# Fitting a minibinder to a strand edge and a hydrophobic patch

The surface this binder covers combines a strand available for backbone pairing, a patch rich in isoleucine and valine, and neighbouring helices. It belongs to a phospholipase/carboxylesterase/thioesterase domain-containing protein from Hymenobacter cellulosilyticus.

Target sequence: MSNGGFMSYELACKLSNRVAAIGSVTGSIVRSRLGACTPQHPVPVIEIHGTADNTVPYNGNILFTPIPAVVDYWVRFNGCSTTPVVTAVPNTNTTDGSTAERYVYSGGRNGSVVEHYKIIDGGTPGRARRLPSA

Starting minibinder, 91 residues: QKLRFSRKNGFNEVELEDDKNEPEIMIKGKFKKSKRSEEILEELYEAVKRRDVAEIMRLLRELIFEDLKNSDDDDDDDDEGGFVVYRPKPQ

Structure prediction before any mutation:
């Protein structure tokens, strides 16, 4: 479980006045804590998550918020456009079929943005291949 | 200015010591100290000071991906995958 990613969202929710940006790799927000998320300032976010993650499922479960809903929360709170710019990011290491899609939601308050890297795992569930070079 | 790496509560913390000698936590996250990461962190601090969100995001992205490329943890459920860039404390 990616406790650092969960904590990054908690800090964005609770200490937004001290947070310039966060990154979360394989984290999420516990469903029961989403309603208590009360940021006071826009927070730029990078969210990176594989679609075959079995520990923190991309589409959520009874405990964890689906990643699309987490992204939507910050997109809406930051006031970004709800229409992202989407680009495909090629797999740079293998031909095993894993790819990444980059979603960029721009135009938020104070210049804030939300970026989501959706890692489409074409191979073994629960094993993310290398992320693309930035 | 100097970067000061430390580990607290399972996170690596990087502080930037300003010329006023009051260190501030600049970022928490799991990343290795290297020549490249230090260059990124110095640029990141300046981008935060001028509130340049596009540059903050570019540098944070580079930092995250540099860490992911160099992470060869084969059996580790430690606290990773989180990166928090802080604003300077209010005066």
């Amino acid at each position: 479980m990616s406790n650092g990613g969960f904590m990054s969202y908690e800090l964005a929710c609770k200490l937004s006045n001290r947070v310039a940006a966060i990154g979360s790799v394989t984290g999420s927000i516990v469903r029961s804590r989403l309603g208590a998320c009360t940021p006071q300032h826009p927070v730029p976010v990078i969210e990176i998550h594989g679609t075959a993650d079995n520990t923190v499922p991309y589409n959520g479960n009874i405990l964890f918020t689906p990643i699309p809903a987490v992204v939507d929360y910050w997109v809406r709170f930051n006031g970004c456009s709800t229409t992202p710019v989407v680009t495909a990011v090629p797999n740079t290491n293998t031909t095993d079929g894993s790819t990444a899609e980059r979603y960029v939601y721009s135009g938020g308050r104070n210049g804030s943005v939300v970026e989501h890297y959706k890692i489409i795992d074409g191979g073994t569930p629960g094993r993310a291949r290398r992320l693309p070079s930035a | 200015q100097k970067l000061r790496f430390s580990r607290k509560n399972g996170f690596n913390e990087v502080e930037l010591e300003d010329d006023k000698n009051e260190p501030e936590i600049m970022i928490k996250g799991k990343f290795k100290k290297s020549k490249r990461s230090e260059e990124i962190l110095e640029e990141l601090y300046e981008a935060v000071k001028r509130r340049d969100v596009a540059e903050i995001m570019r540098l944070l992205r580079e930092l995250i991906f540099e860490d992911l490329k160099n992470s060869d943890d084969d059996d580790d459920d430690d606290d990773e995958g989180g990166f928090v860039v802080y604003r300077p404390k209010p005066q």

The binder's fourth strand and flanking loops, from G81 to R87, run along target residues R18 to V25, while its second helix covers target P44, I46 and I48. All structures and outcomes here come from model predictions rather than experiments. Each mutant applies several swaps to the template, meaning the best design so far.

## Mutant 1

Q: What is the predicted impact of M57L, V85D and R87L on binding strength?

A: Predicted strength falls sharply. Binder positions 85 and 87 lose their backbone hydrogen bonds to target A20, A21 and R18, and L57 misses target V45 and E115, which methionine reaches. A charged aspartate beside two alanines may unsettle the strand pairing, though no swap is tested alone.

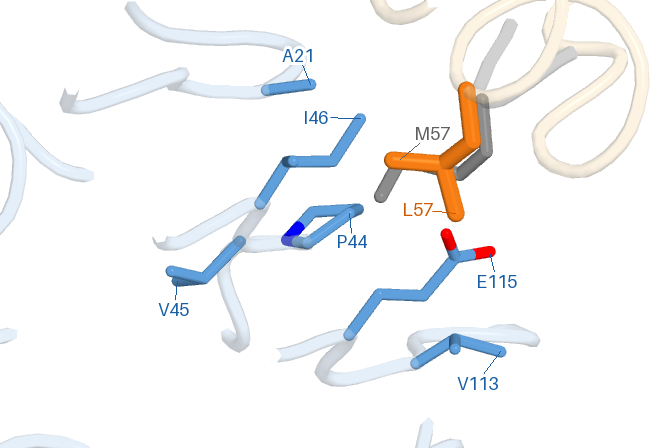
M57L, with the old side chain gray, the new one orange, and target residues including P44, I46 and V113 blue. Dashes in these pictures mark polar contacts in a single prediction; the text goes by what most predictions agree on, which may be fewer bonds.

## Mutant 2

Q: Are M57F, L60K and F65M expected to increase affinity?

A: No; a large decrease is expected, and the binder has no reliable placement. In the template, all three helix positions cover hydrophobic target residues, with binder L60 against target I22 and I46. Burying a lysine there could be costly, as could replacing flexible M57 with a rigid ring.

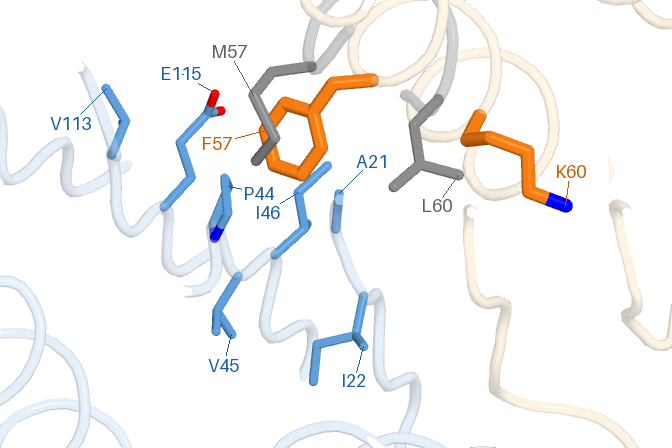
M57F and L60K with target I22, P44, I46 and V113.

## Mutant 3

Q: Do F11Y, M57E and V85M weaken predicted binding?

A: Yes, severely, leaving no trustworthy model of the complex. The template's F11 rests on target G4 and M7, and its V85 on target A20 and A21. M57E is a plausible culprit, since it puts a negative charge on a mostly nonpolar patch beside target E115.

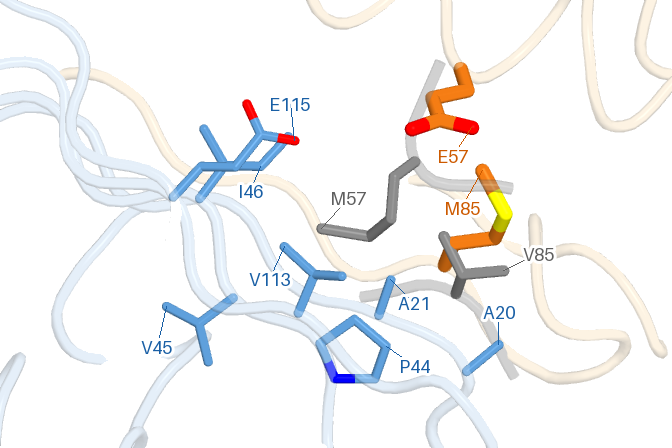
V85M and M57E with target A20, A21, I46 and E115.

## Mutant 4

Q: Would L60I, E80S, V85M and Y86W help or hurt the modelled interaction?

A: Neither, really, so the template stays. Binder W86 reaches target L11, L15 and V19 as well as R18, but I60 gives up leucine's close fit against target I22 and I46. These effects may cancel. Binder S80 and M85 keep their backbone bonds, so V85M is tolerable in this company.

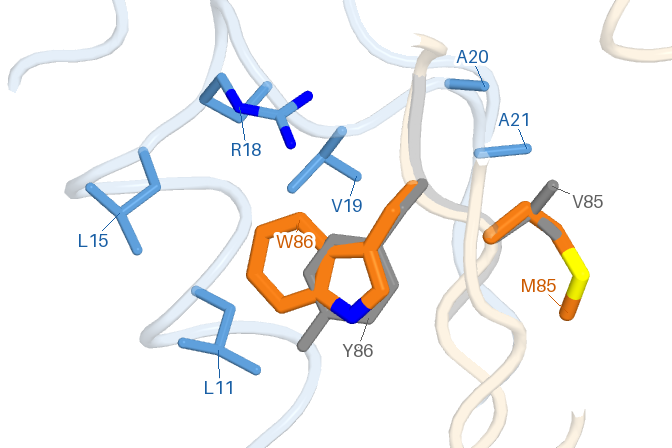
V85M and Y86W with target L11, L15 and R18 to A21.

## Mutant 5

Q: Would V53L, M57G, R61Y and R87E be predicted to mature affinity?

A: No, predicted affinity erodes badly, and the binder's position becomes uncertain. Glycine removes the side chain that spans target P44 to I46, while tyrosine cannot reproduce binder R61's salt bridge with target E115. Either loss could matter, and the other swaps cannot be excluded.

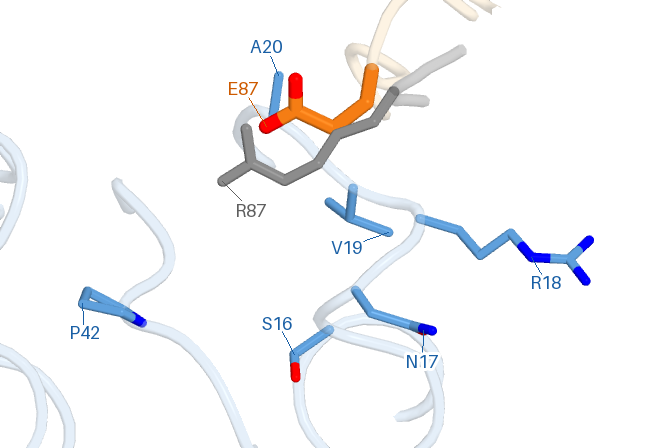
R87E with target N17, R18, V19 and A20.

## Mutant 6

Q: How do F65W, L68F, E80Q and K89Y affect computed binding strength?

A: It is essentially unaffected. Binder W65 trades target I48 and Y117 for P132 and S133, and binder F68 adds target V25. Meanwhile, Q80 drops the backbone bond to target G4, and position 89 still only grazes target R18. The larger rings seem to redistribute contact without improving it.

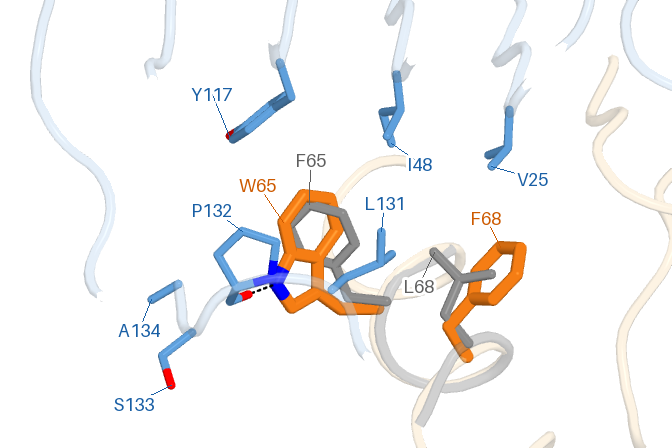
F65W and L68F with target V25, I48, Y117 and L131 to S133.

## Mutant 7

Q: Are I56M, F65I, D79H and E80H expected to raise affinity?

A: No; little change is expected. Binder I65 keeps target L131 but lets go of I48 and Y117. Binder M56 settles against target A20, H80 adds a backbone bond to target G5, and H79 remains peripheral. An aromatic ring at position 65 appears dispensable here.

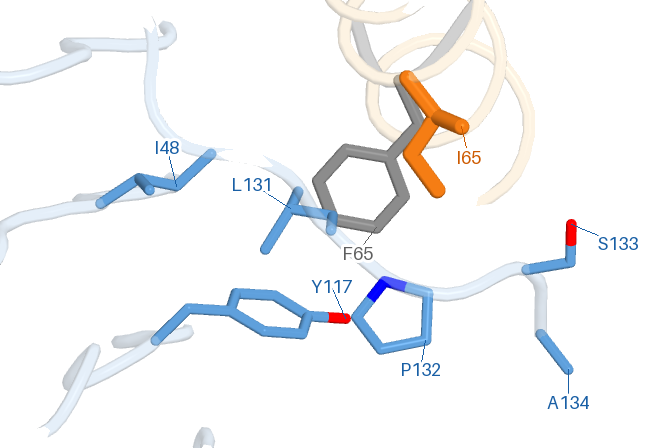
F65I with target I48, Y117 and L131.

## Mutant 8

Q: Do D72E, D79L, Y86L and R87Y weaken binding in the model?

A: No, they strengthen predicted binding, and this mutant becomes the template. Binder L86 lies against target R18 and V19, where tyrosine meets only R18. Binder Y87 keeps the backbone bonds to target R18 and still covers V19 and A20. Its ring may suit these nonpolar residues, and the swap removes a positive charge near the target's arginine. Binder E72 and L79 make only glancing contact, but their contribution cannot be separated out.

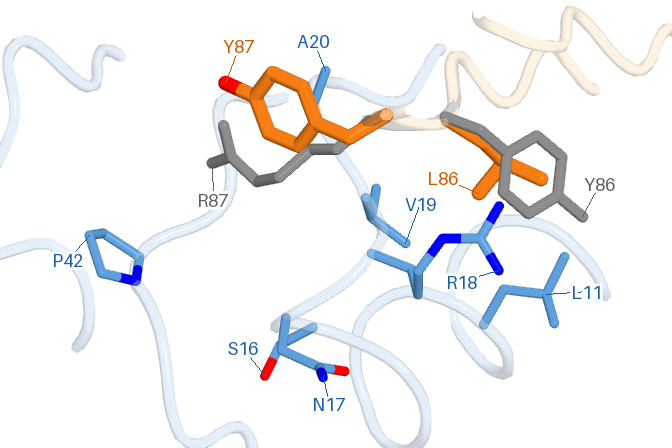
R87Y and Y86L with target L11, R18, V19 and A20.

## Mutant 9

Q: Would Y45L, V53T, L60F and E80S help or hurt the predicted interaction?

A: Neither, to any real degree. Binder F60 keeps leucine's contacts with target A21, I22 and I46 and adds G23, suggesting room for a larger hydrophobic group. Binder T53 still meets target G111, S80 loses glutamate's hydrogen bond to target N3, and position 45 stays off the interface.

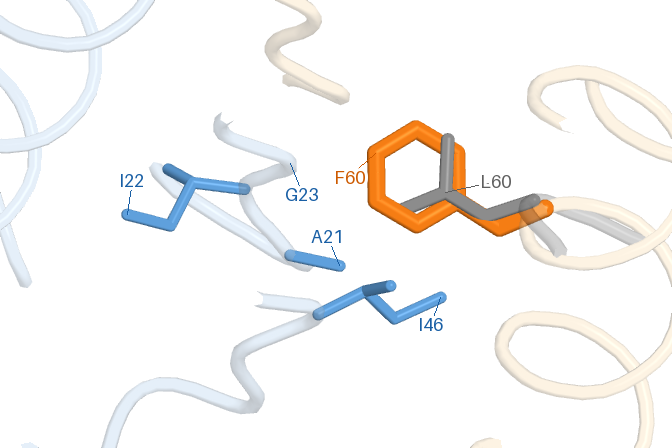
L60F with target A21, I22, G23 and I46.

## Mutant 10

Q: Would G81S, F83Y and V85Y count as affinity-maturing in the model?

A: No, they erode predicted affinity. All three positions keep their backbone bonds, and binder Y83 covers target G23 as phenylalanine does. Binder Y85, however, loses valine's packing against target A20. The ring may fit poorly there, although such a small contact change explains the result only partly.

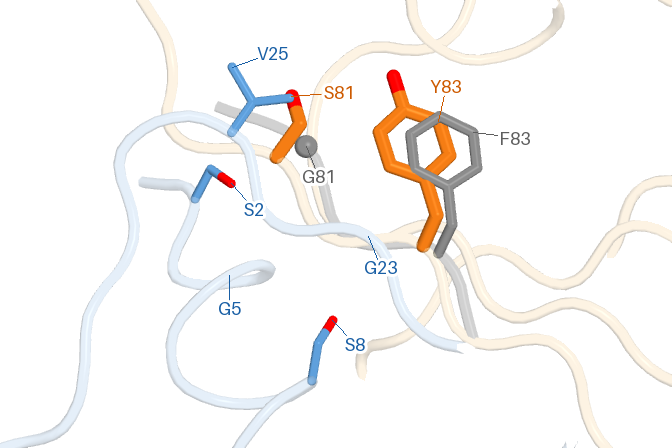
F83Y and G81S with target G5, S8, G23 and V25.

## Mutant 11

Q: What do E80D, V85S and L86N do to predicted binding strength?

A: It decreases greatly. Binder S85 keeps its backbone bonds but no longer packs against target A20, and N86 merely brushes target R18 and V19. Binder D80 shifts its hydrogen bond from target N3 to G4. The strand probably needs side-chain packing in addition to backbone pairing.

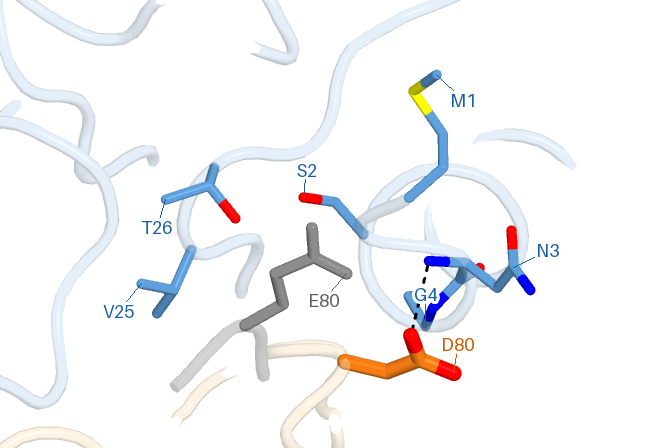
E80D with target S2, N3, G4 and V25.

## Mutant 12

Q: Should F11Y, K28Y, L86T and Y87F be expected to increase affinity?

A: No; it is expected to stay about level. Binder Y11 leaves target M7, while binder Y28 extends from target G4 onto M7 and L11, perhaps compensating. Binder T86 loosens its hold on target R18 and V19. Binder F87 preserves tyrosine's contacts, suggesting that the hydroxyl is unnecessary.

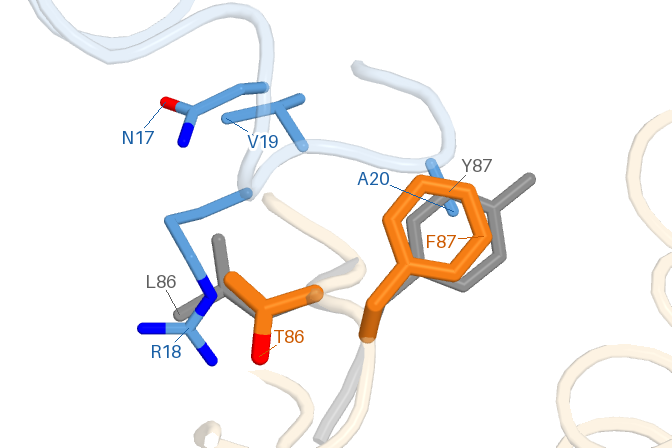
Y87F and L86T with target N17, R18, V19 and A20.

## Mutant 13

Q: Do K28T, E80D and K89P weaken computed binding?

A: No, they strengthen it, and all three carry forward into the template. The shorter binder D80 bonds to the backbone of target N3 and packs against G4 as well as N3. Binder T28 and P89 keep their predecessors' contacts with target G4 and R18, and binder R61 regains a hydrogen bond to target Y117. Proline may also stiffen the tail. E80D appears in mutant 11 too, so it does not guarantee a gain.

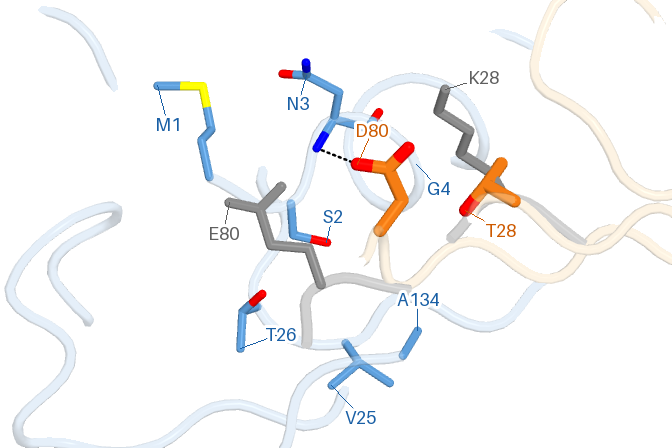
E80D and K28T with target S2, N3, G4 and V25.

## Mutant 14

Q: Would L68I, V85Y, L86K and P89V help or hurt predicted binding?

A: Hurt, by a wide margin. Binder Y85 again loses packing on target A20, and K86 makes little contact, possibly repelled by target R18. Binder I68 gains target R129 and L131, and V89 retains target R18, but these contacts apparently cannot offset a poorly packed strand.

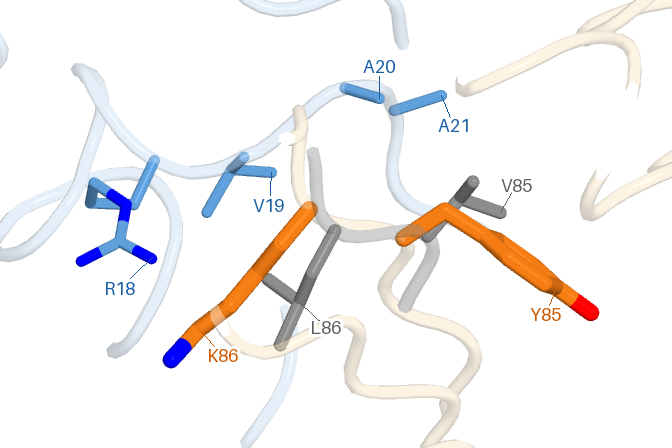
V85Y and L86K with target R18, V19, A20 and A21.

## Mutant 15

Q: Would V53T, D73E and D77G be predicted to mature affinity?

A: No, predicted affinity stays flat. Binder T53 eases away from target G111, and loop positions 73 and 77 have no lasting target contact before or after. Close packing at position 53 seems to matter little.

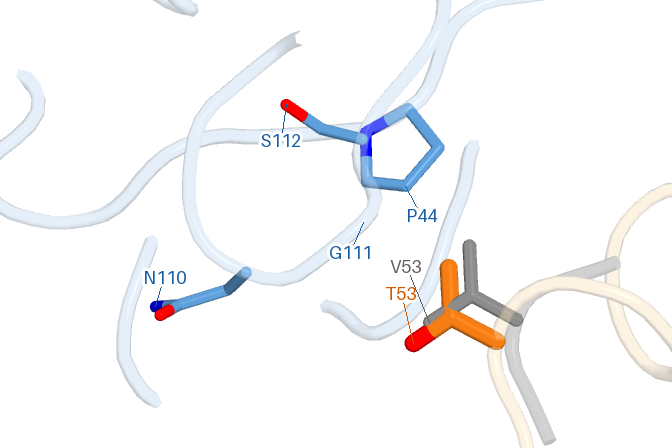
V53T with target P44, N110, G111 and S112.

## Mutant 16

Q: What impact do L60I, I64V, K69A and P88Q have on modelled binding strength?

A: It drops steeply. Binder I60 loses target I22, and V64 moves from target I46 to I48. Binder M57 and R61 also lose their links to target E115 and Y117, while A69 and Q88 scarcely reach the target. Since mutant 4 tolerates L60I, the cause may be the combined helix changes or the loss of proline's rigidity.

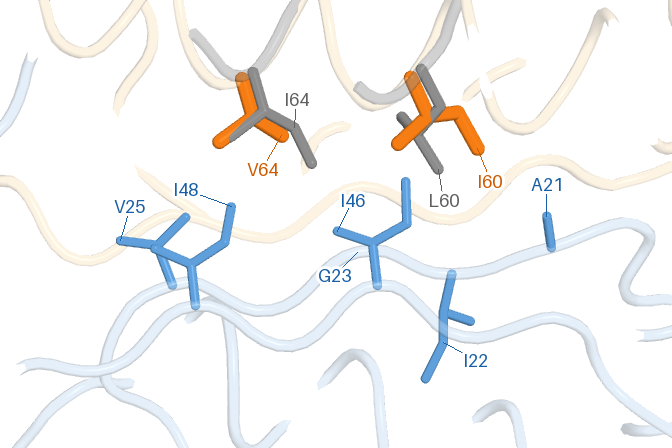
L60I and I64V with target A21, I22, I46 and I48.

## Mutant 17

Q: Are L68Y, G81I and Y87V expected to improve affinity?

A: No; a decrease is expected. Binder Y68 spreads over target V25 and A128 to L131, far more than leucine covers. Yet binder I81 loses the backbone bond to target S2, and V87 no longer covers target V19. Losses at both ends of the strand may outweigh the added surface.

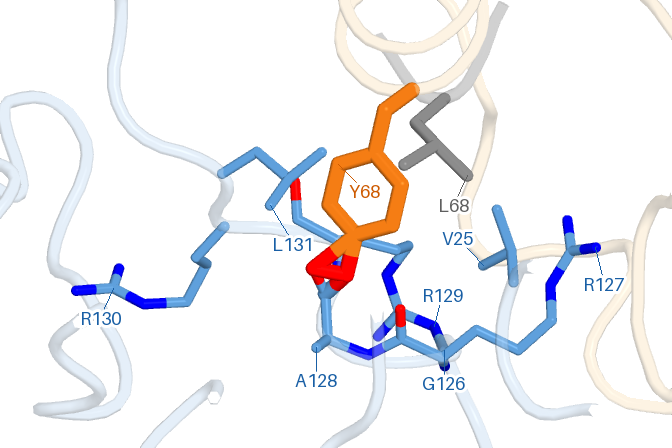
L68Y with target V25 and G126 to L131.

## Mutant 18

Q: Do I64V, D67E, D75Q and Y87E weaken predicted binding?

A: Yes, they do. The smaller binder V64 loses its packing against target I46. Binder E87 keeps the backbone bonds to target R18 but gives up V19, and forms no salt bridge with the arginine. Binder positions 67 and 75 stay clear of the target, so lost hydrophobic contact is the likelier cause.

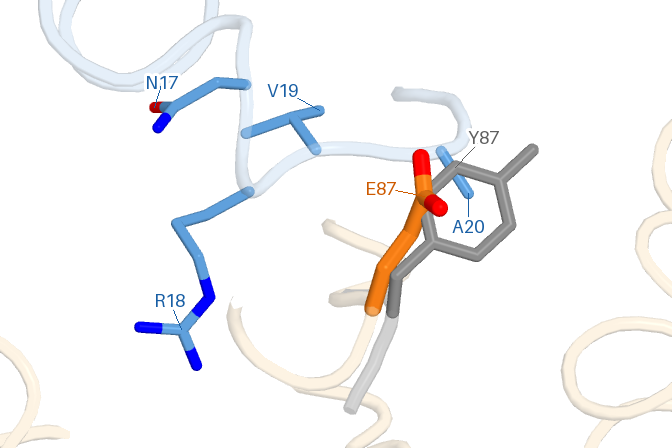
Y87E with target N17, R18, V19 and A20.

## What this target wants

The best design overall is mutant 13, which carries K28T, D72E, D79L, E80D, Y86L, R87Y and K89P. It is predicted to bind better than the starting design, with a confidently modelled interface.

Final sequence: QKLRFSRKNGFNEVELEDDKNEPEIMITGKFKKSKRSEEILEELYEAVKRRDVAEIMRLLRELIFEDLKNSEDDDDDDLDGGFVVLYPPPQ

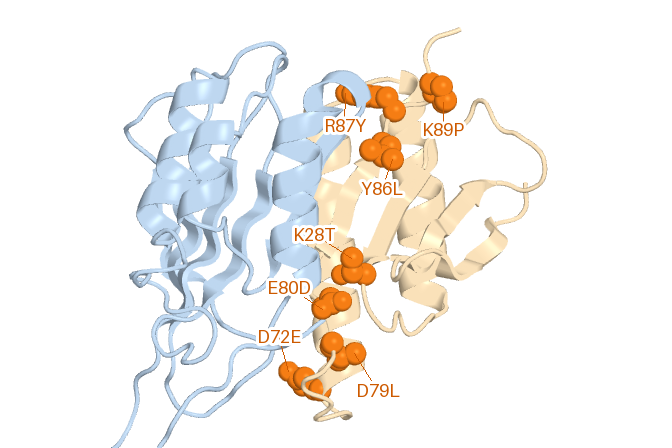
The final complex, with the target pale blue, the binder pale orange and side chains that differ from the start as orange spheres.

Because the swaps come in groups, preferences at single positions are inferences. The predictions favor a binder strand whose positions 81, 83, 85 and 87 pair with the target backbone from V25 to R18. They favor glycine at 81, valine at 85 (methionine is tolerated), an uncharged residue such as leucine at 86, and tyrosine or phenylalanine at 87, over target V19 and A20. Binder position 80 accepts several polar residues, with aspartate in the best design.

On the binder helix, the predictions favor methionine at 57, leucine or phenylalanine at 60 and isoleucine at 64, all gathered around target I46, with R61 bridging to target E115. Every mutant that replaces M57 fares far worse, whereas binder positions 53 and 65 are more forgiving.

The predictions argue against charge at binder positions 57, 60, 85 and 86, serine or tyrosine at 85, a larger residue at 81 and a smaller one at 64. Extra contact near the target's C-terminus does not appear to repay lost packing along the strand.